Engineer: The target is a Knr4/Smi1-like domain-containing protein from Pseudomonadota.

Target sequence: MIPSNVKMHLTKASGDVNRTDRRSAEKTLHGLGIALDSEFGNFYLEYQGSFISPRPVAELLDIEGPAIPAIPDQTQYVRERYQIPEQYLALTSDESEGMYLYSKDDQAVYDFDLAMREQFLEGKVPPRWATFYQFLTWYFEEAS

Starting minibinder sequence: SKYAAKKSLHAQMRTLRYNVDQAGPELIKKTGNKDEVYAVVDKIKAGIDRIFSFLLKLAEKIP

Structure prediction before any mutation:
Amino acid sequence: MIPSNVKMHLTKASGDVNRTDRRSAEKTLHGLGIALDSEFGNFYLEYQGSFISPRPVAELLDIEGPAIPAIPDQTQYVRERYQIPEQYLALTSDESEGMYLYSKDDQAVYDFDLAMREQFLEGKVPPRWATFYQFLTWYFEEAS
Amino acid sequence: SKYAAKKSLHAQMRTLRYNVDQAGPELIKKTGNKDEVYAVVDKIKAGIDRIFSFLLKLAEKIP
Repeated sequence: MIPSNVKMHLTKASGDVNRTDRRSAEKTLHGLGIALDSEFGNFYLEYQGSFISPRPVAELLDIEGPAIPAIPDQTQYVRERYQIPEQYLALTSDESEGMYLYSKDDQAVYDFDLAMREQFLEGKVPPRWATFYQFLTWYFEEAS
Repeated sequence: SKYAAKKSLHAQMRTLRYNVDQAGPELIKKTGNKDEVYAVVDKIKAGIDRIFSFLLKLAEKIP
């Protein structure tokens, strides 16, 4: 179930963040190798990006256009630039010498720091969020 | 609104960064200087990030 703070935040967002073309999103998720019933799949079938956080962090990308780059575009870029392994999807741009990466292998989210790239590629960096919903809860959490 | 302002700033930032990124491959192809081109691209993107960091801090003050 999508976290309630995420739903509350997105209900109040200006602009249309509700997914309008579920068929296109399903095809895109399949092309990315994402199970439709995963936390990642559930979120992007319900909502369409891009999204901004109450935190001073990068924009969360959509799985497809029209806003460019989307996750597939950014993923290809970071694979080429930084030799990021194929299990990772780039959730954000490479702002402030880092990005958030979703792993299809363990369904967790990593806080990728370019200065720690070598350790990350060696498997020495654990995920910062164990699940995609934990990442979303953090990403959309309001400051008090 | 604060959200609308932040969303607009992020969209502008994304567009500028994308345009810079798209210029890189053409220059690498024509010059053969991949490392030098990426160094310049990174400097430009860092400048974009810095400018928009200040603007986003101002937008955060919107009630």

Analyst: All structures and binding outcomes here are computer predictions, not measurements.

Engineer: Does Y18->M strengthen the binder's hold on the target?

Analyst: No, predicted binding gets weaker. Y18, in the binder's first helix, rests against target I68 and P69. Methionine reaches only I68, and binder R14 stops packing against target E59. A broad ring probably covers this nonpolar loop patch better than a thin, flexible chain. The starting sequence remains the working design.

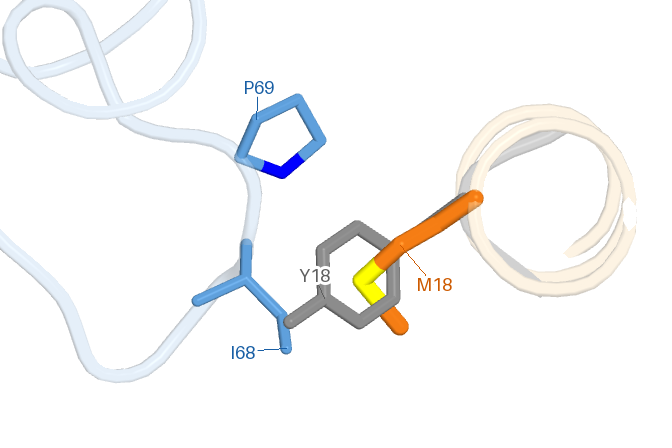
Y18->M beside target I68 and P69, with the old side chain gray, the new one orange and target residues blue. Only one of the repeated predictions is pictured each time, with dashes for its possible hydrogen bonds; a bond that most other predictions lack is treated as absent in the text.

Engineer: Any binding penalty from D21->N?

Analyst: None is predicted, and no bonus either. In the first helix, asparagine keeps aspartate's hydrogen bond and packing with target Y77 and adds a hydrogen bond to target D94. Losses elsewhere, including binder M13's contact with target E95, may offset that gain. The working design is unchanged.

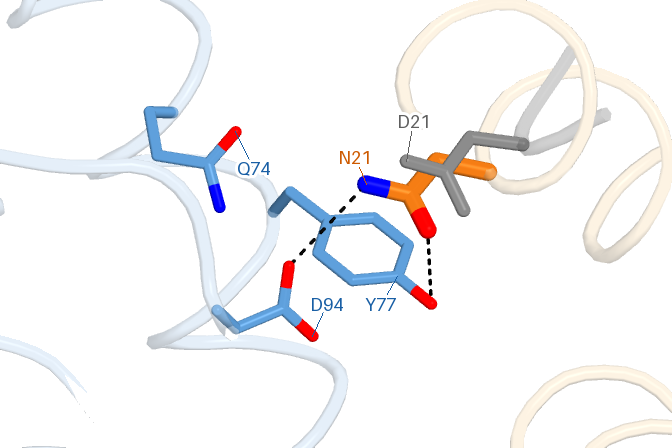
D21->N with target Q74, Y77 and D94.

Engineer: Should D42->G go into the affinity-maturation round?

Analyst: No, it is predicted to undermine binding severely. D42, in the binder's second helix, forms a salt bridge with target R81, and the glycine variant cannot be placed reliably on the target. Glycine removes the charge and may also loosen the helix.

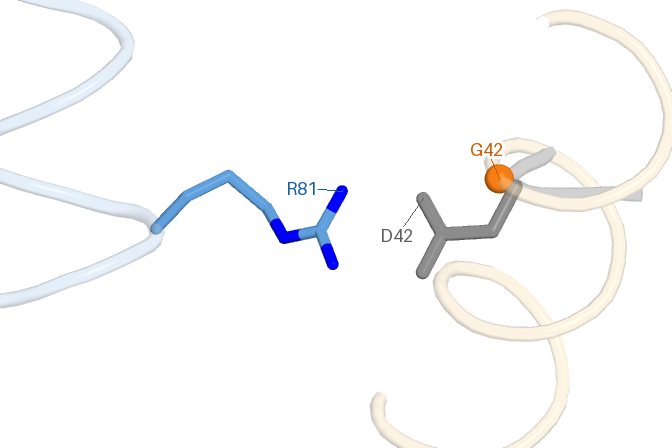
D42->G laid onto the earlier design's pose, with target R81.

Engineer: Assess whether K6->I damages binding to the target.

Analyst: It does; modelled binding suffers, so K6 stays. This first-helix lysine lies against target I52 and hydrogen-bonds to the backbone of target S53. Isoleucine's side chain cannot make that bond, a possible cause, though the variant's position is too uncertain to tell.

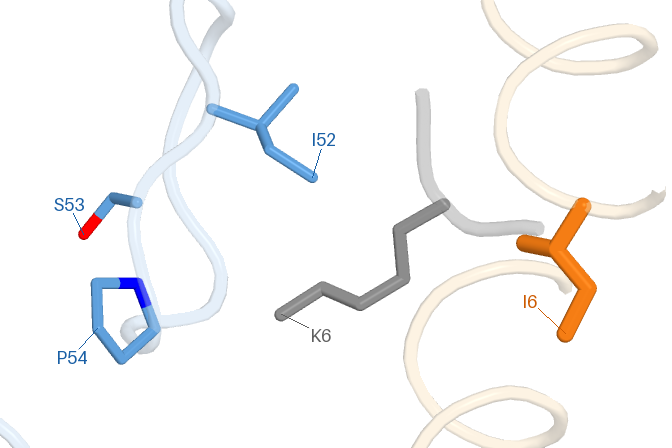
K6->I laid onto the earlier design's pose, with target I52, S53 and P54.

Engineer: Does D42->I strengthen binding?

Analyst: No, computed binding gets much weaker, and no dependable bound arrangement emerges. Isoleucine has the bulk that glycine lacks, yet both fare badly, which points to their shared loss of the salt bridge with target R81. D42 stays.

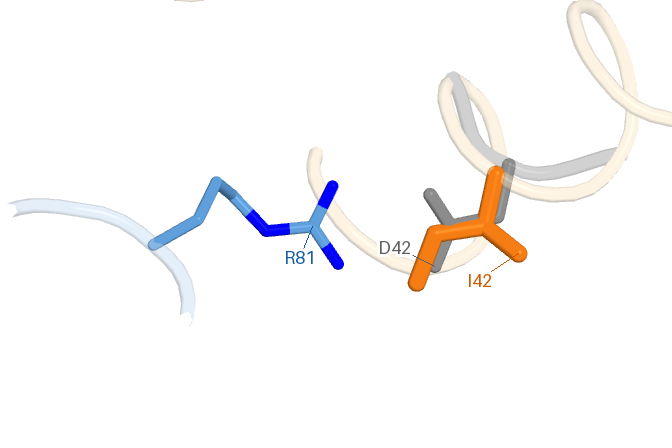
D42->I laid onto the earlier design's pose, with target R81.

Engineer: Any binding penalty from K7->S?

Analyst: Yes, a predicted penalty, so it is dropped. K7, in the binder's first helix, hydrogen-bonds to the backbone of target S50. Serine only grazes target I52, and binder K6 loses its bond to target S53. Serine may be too short to engage this loop.

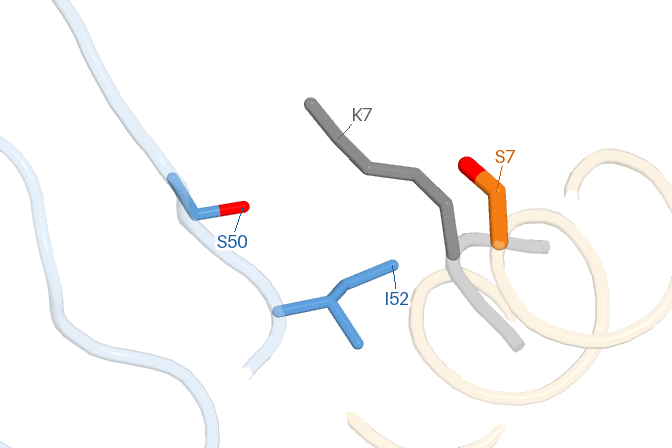
K7->S with target S50 and I52.

Engineer: Should M13->K/D21->N go into affinity maturation?

Analyst: Yes, the pair is predicted to boost binding and enters the working design. In the first helix, K13 keeps methionine's packing against target E95 and adds a salt bridge to it. N21 retains aspartate's contacts with target Y77. Binder R14 also gains a hydrogen bond to target S50, while binder D49 now sits near the like-charged E95. Since D21->N alone changes little, the new salt bridge is the likelier cause, although the replacements may cooperate.

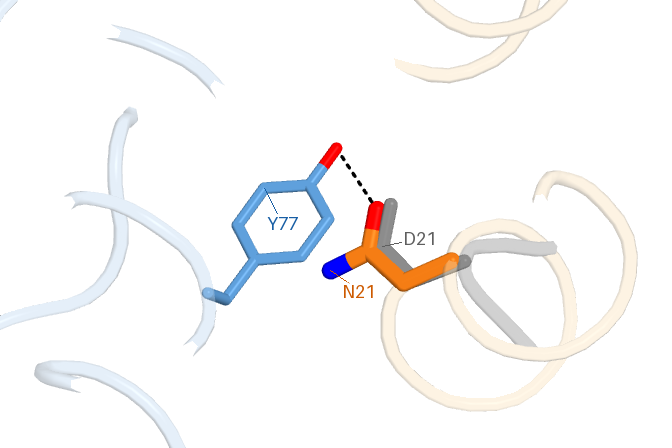
D21->N, one replacement of the pair, with target Y77.

Engineer: Assess whether D49->E damages binding.

Analyst: It doesn't; predicted binding is stable. From the second helix, the longer glutamate reaches target E95 and S96, hydrogen-bonding to the backbone and side chain of S96. It still puts a negative charge beside E95, which may cancel the benefit. The working design keeps D49.

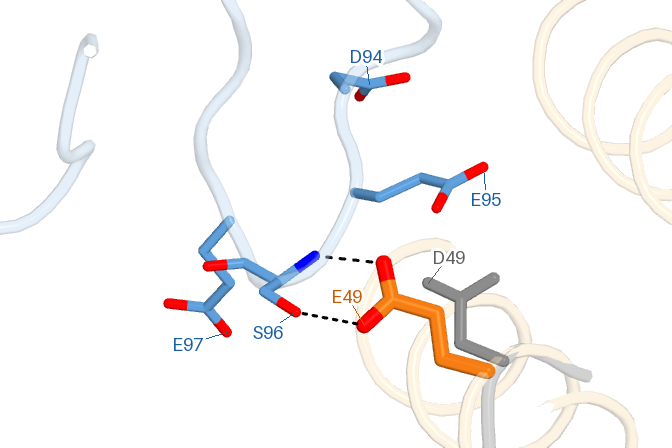
D49->E with target D94, E95, S96 and E97.

Engineer: Does R14->M strengthen binding?

Analyst: No, modelled binding gets far weaker, and R14 stays. This first-helix arginine forms a salt bridge with target E59, hydrogen-bonds to target S50 and lies against target I68 and P69. Methionine touches only target P69 and S93. A long nonpolar chain apparently cannot stand in for the charged tip.

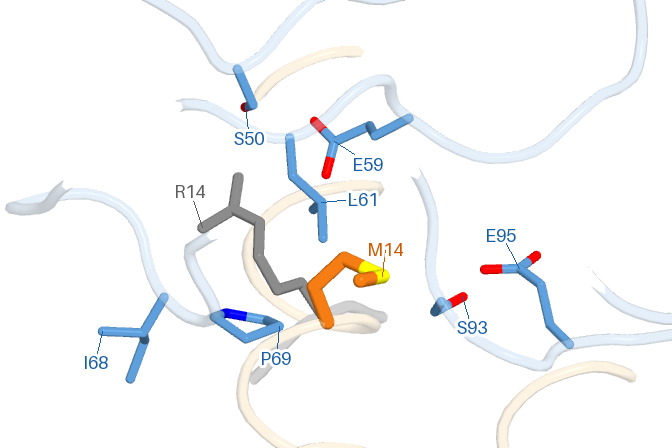
R14->M with target S50, E59, I68, P69 and S93.

Engineer: Any binding penalty from K7->M?

Analyst: None in the prediction, and no bonus, so it is not adopted. In the working design, K7 simply leans on target I52, and methionine does the same. Taken with the earlier serine result, this suggests that length matters more here than charge.

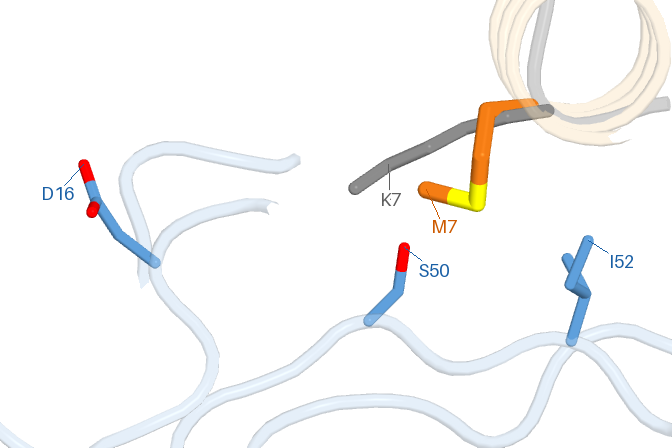
K7->M with target D16, S50 and I52.

Engineer: Should R14->K/Y18->F go into the affinity-maturation round?

Analyst: No, the pair is expected to undermine binding badly. Binder K14 keeps the bonds to target S50 and E59 but loses target I68. Binder F18 still covers target I68 and P69 and adds target D73. Elsewhere, binder T15 gains a hydrogen bond to the I68 backbone, and binder K45 loses one to target Y77. This step alone cannot divide the blame between the replacements.

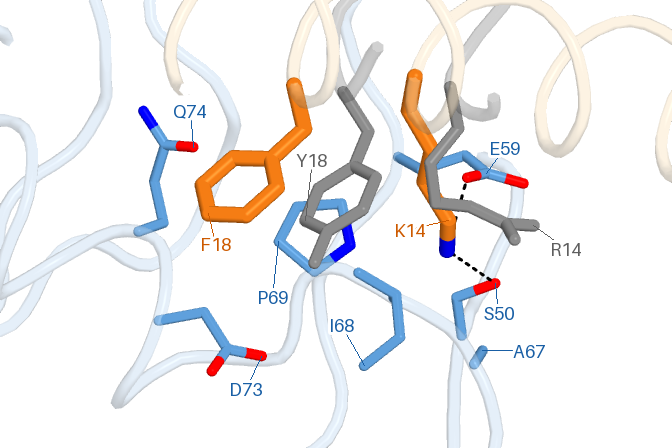
R14->K/Y18->F with target S50, E59, I68, P69 and D73.

Engineer: Assess whether R14->N damages binding.

Analyst: It does; computed binding suffers greatly, and arginine stays. Asparagine manages a hydrogen bond to target E59 but gives up the salt bridge and the contacts with target S50, I68 and P69. It seems to lack both the reach and the charge.

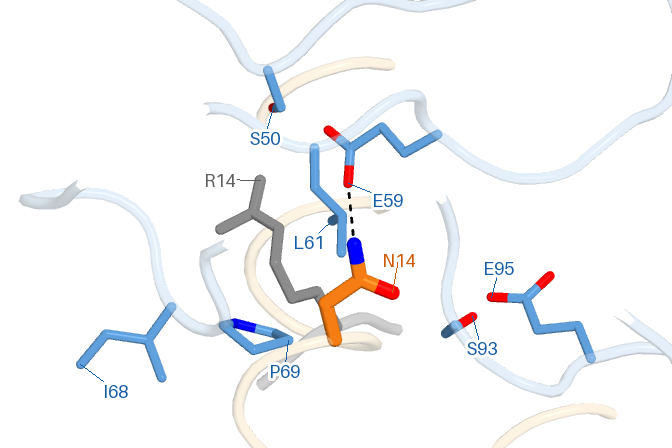
R14->N with target S50, E59, I68 and P69.

Engineer: Does E26->P strengthen binding?

Analyst: Yes, it strengthens predicted binding and joins the working design. Neither residue at this first-helix position touches the target consistently, and binder K7 loses its packing against target I52, so the contacts don't explain the gain. Proline might restrain the local backbone, or removing a negative charge might suit a site with several acids, but both ideas are conjecture.

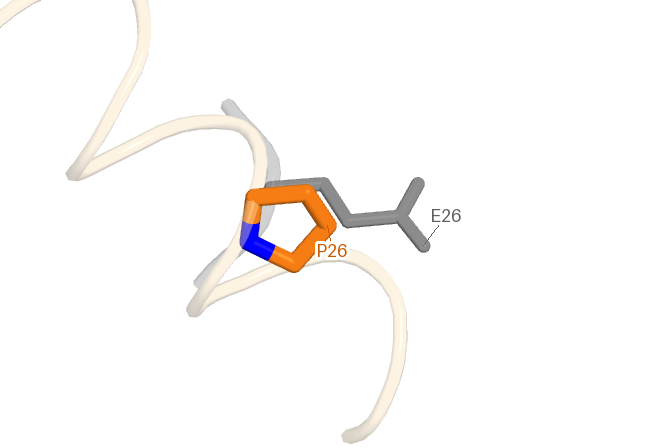
E26->P, with no target residue close enough to be drawn.

Engineer: Any binding penalty from R14->K on its own?

Analyst: Yes, a large predicted penalty, so R14 remains. Lysine preserves the salt bridge with target E59 and the hydrogen bond to target S50, but again loses target I68. Positive charge alone appears insufficient, and arginine's flat, wide guanidinium group probably fits these loops better. This replacement could account for the earlier loss with Y18->F, leaving phenylalanine's own effect unknown.

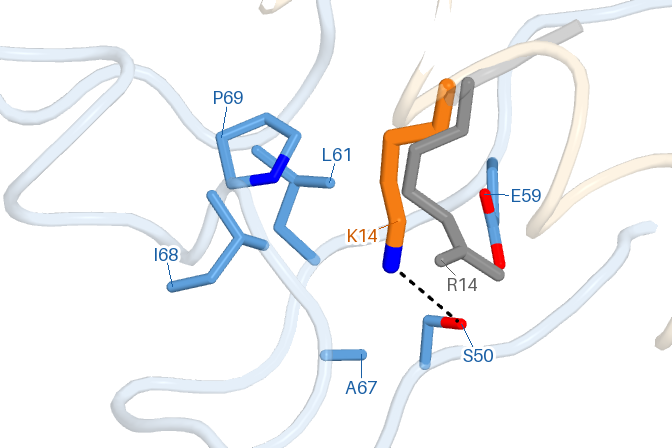
R14->K with target S50, E59, L61, I68 and P69.

Engineer: Should Y18->D/D49->K go into affinity maturation?

Analyst: No, the pair is predicted to undermine binding sharply, and it yields no trustworthy placement. Binder D18 would put a charge where the ring meets nonpolar target I68 and P69, while binder K49 could in principle relieve repulsion with target E95. Chemistry casts more suspicion on Y18->D, but neither replacement is isolated.

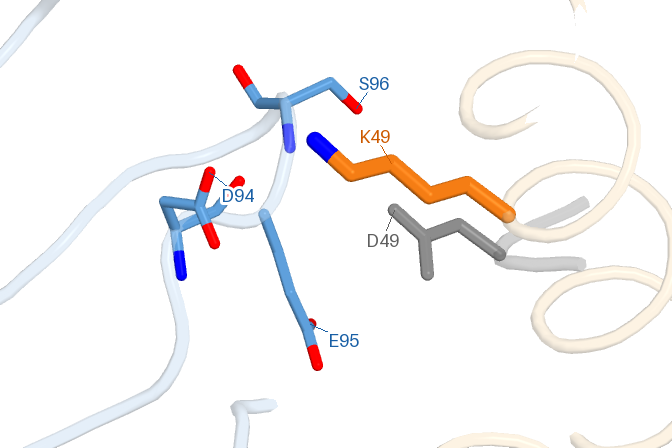
D49->K laid onto the earlier design's pose, with target D94, E95 and S96.

Engineer: Assess whether R14->F damages binding.

Analyst: It does; modelled binding suffers heavily, and the replacement is dropped. The ring nestles against target E59, L61, P69 and S93, but arginine's salt bridge, its bond to target S50 and its contact with target I68 disappear. Flatness and bulk without the polar interactions seem inadequate too.

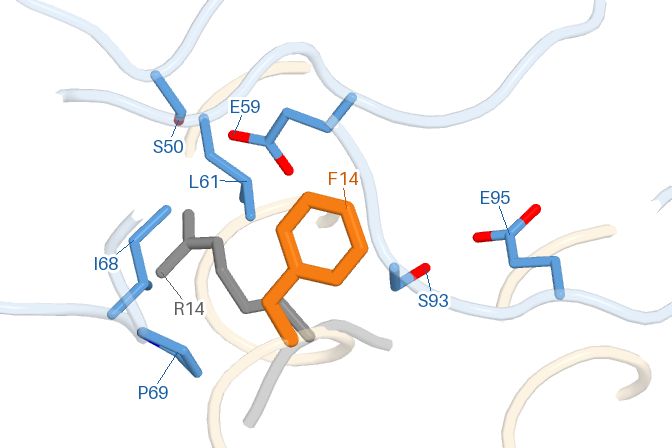
R14->F with target S50, E59, L61, I68, P69 and S93.

Engineer: Does R14->S strengthen binding?

Analyst: No, predicted binding gets much weaker, and where the variant sits is unclear. Small, neutral serine presumably cannot span target S50, E59, I68 and P69 as arginine does. The working design is unchanged.

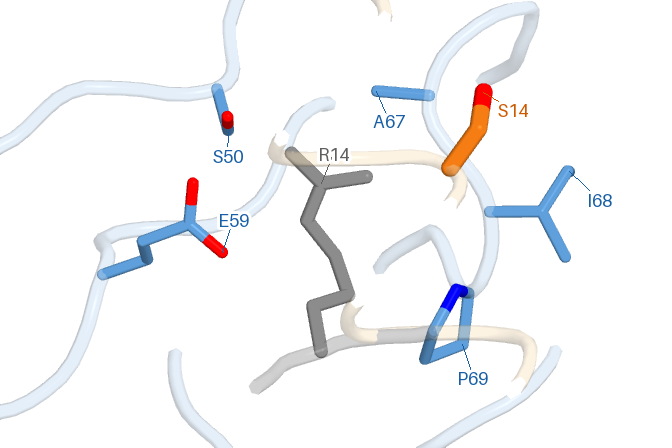
R14->S laid onto the earlier design's pose, with target S50, E59, I68 and P69.

Engineer: Any binding penalty from R17->L?

Analyst: None; the prediction is a bonus, and L17 enters the working design. R17, in the first helix, forms a salt bridge with target D94 and hydrogen-bonds to its backbone, whereas leucine only brushes target S93 and E95. Leucine's own contacts don't explain the gain, but others shift. Binder N21 gains a hydrogen bond to D94, and binder R14 trades its bond to target S50 for one to the backbone of target I68. Binder K45 loses its bond to target Y77 and sits near the like-charged target R81. The smaller, helix-friendly leucine may let the interface settle better overall.

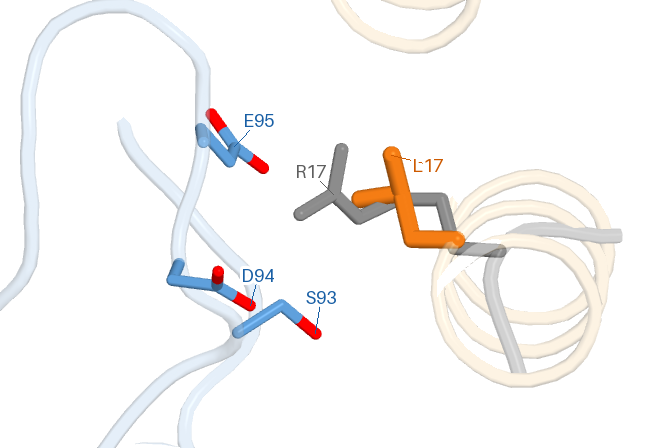
R17->L with target S93, D94 and E95.

Engineer: Which design comes out best overall?

Analyst: The one carrying M13->K/R17->L/D21->N/E26->P. Its predicted binding is far better than the starting design's, and its interface is modelled with confidence.

Final sequence: SKYAAKKSLHAQKRTLLYNVNQAGPPLIKKTGNKDEVYAVVDKIKAGIDRIFSFLLKLAEKIP

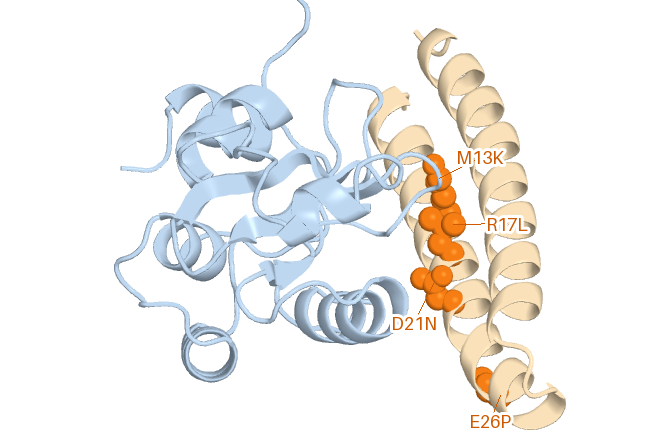
The whole final complex, with the target pale blue, the binder pale orange and side chains that differ from the start as orange spheres.

Engineer: What does this target want from a binder?

Analyst: The predictions most clearly favor arginine at binder position 14 and aspartate at 42. R14 pairs with target E59 while lying against target L61, I68 and P69, and every alternative tried, even lysine, fares far worse. D42 pairs with target R81, which binder Y38 also touches.

Along the binder's first helix, they favor tyrosine at 18 over target I68 and P69, lysine over isoleucine at 6, and a long side chain at 7 near target I52. Binder Y3 and H10 also contact I52 but are untested. Lysine at 13, facing target E95, is favored together with asparagine at 21, which hydrogen-bonds to target Y77 and D94. Leucine at 17 and proline at 26 improve predicted binding with little or no direct contact.

The predictions argue against replacing R14 or D42, removing the ring at 18, or shrinking 7 to serine. They also caution against judging by contacts alone: the extra hydrogen bonds of binder E49 bring no computed gain, while R17->L gives up a salt bridge and comes out ahead.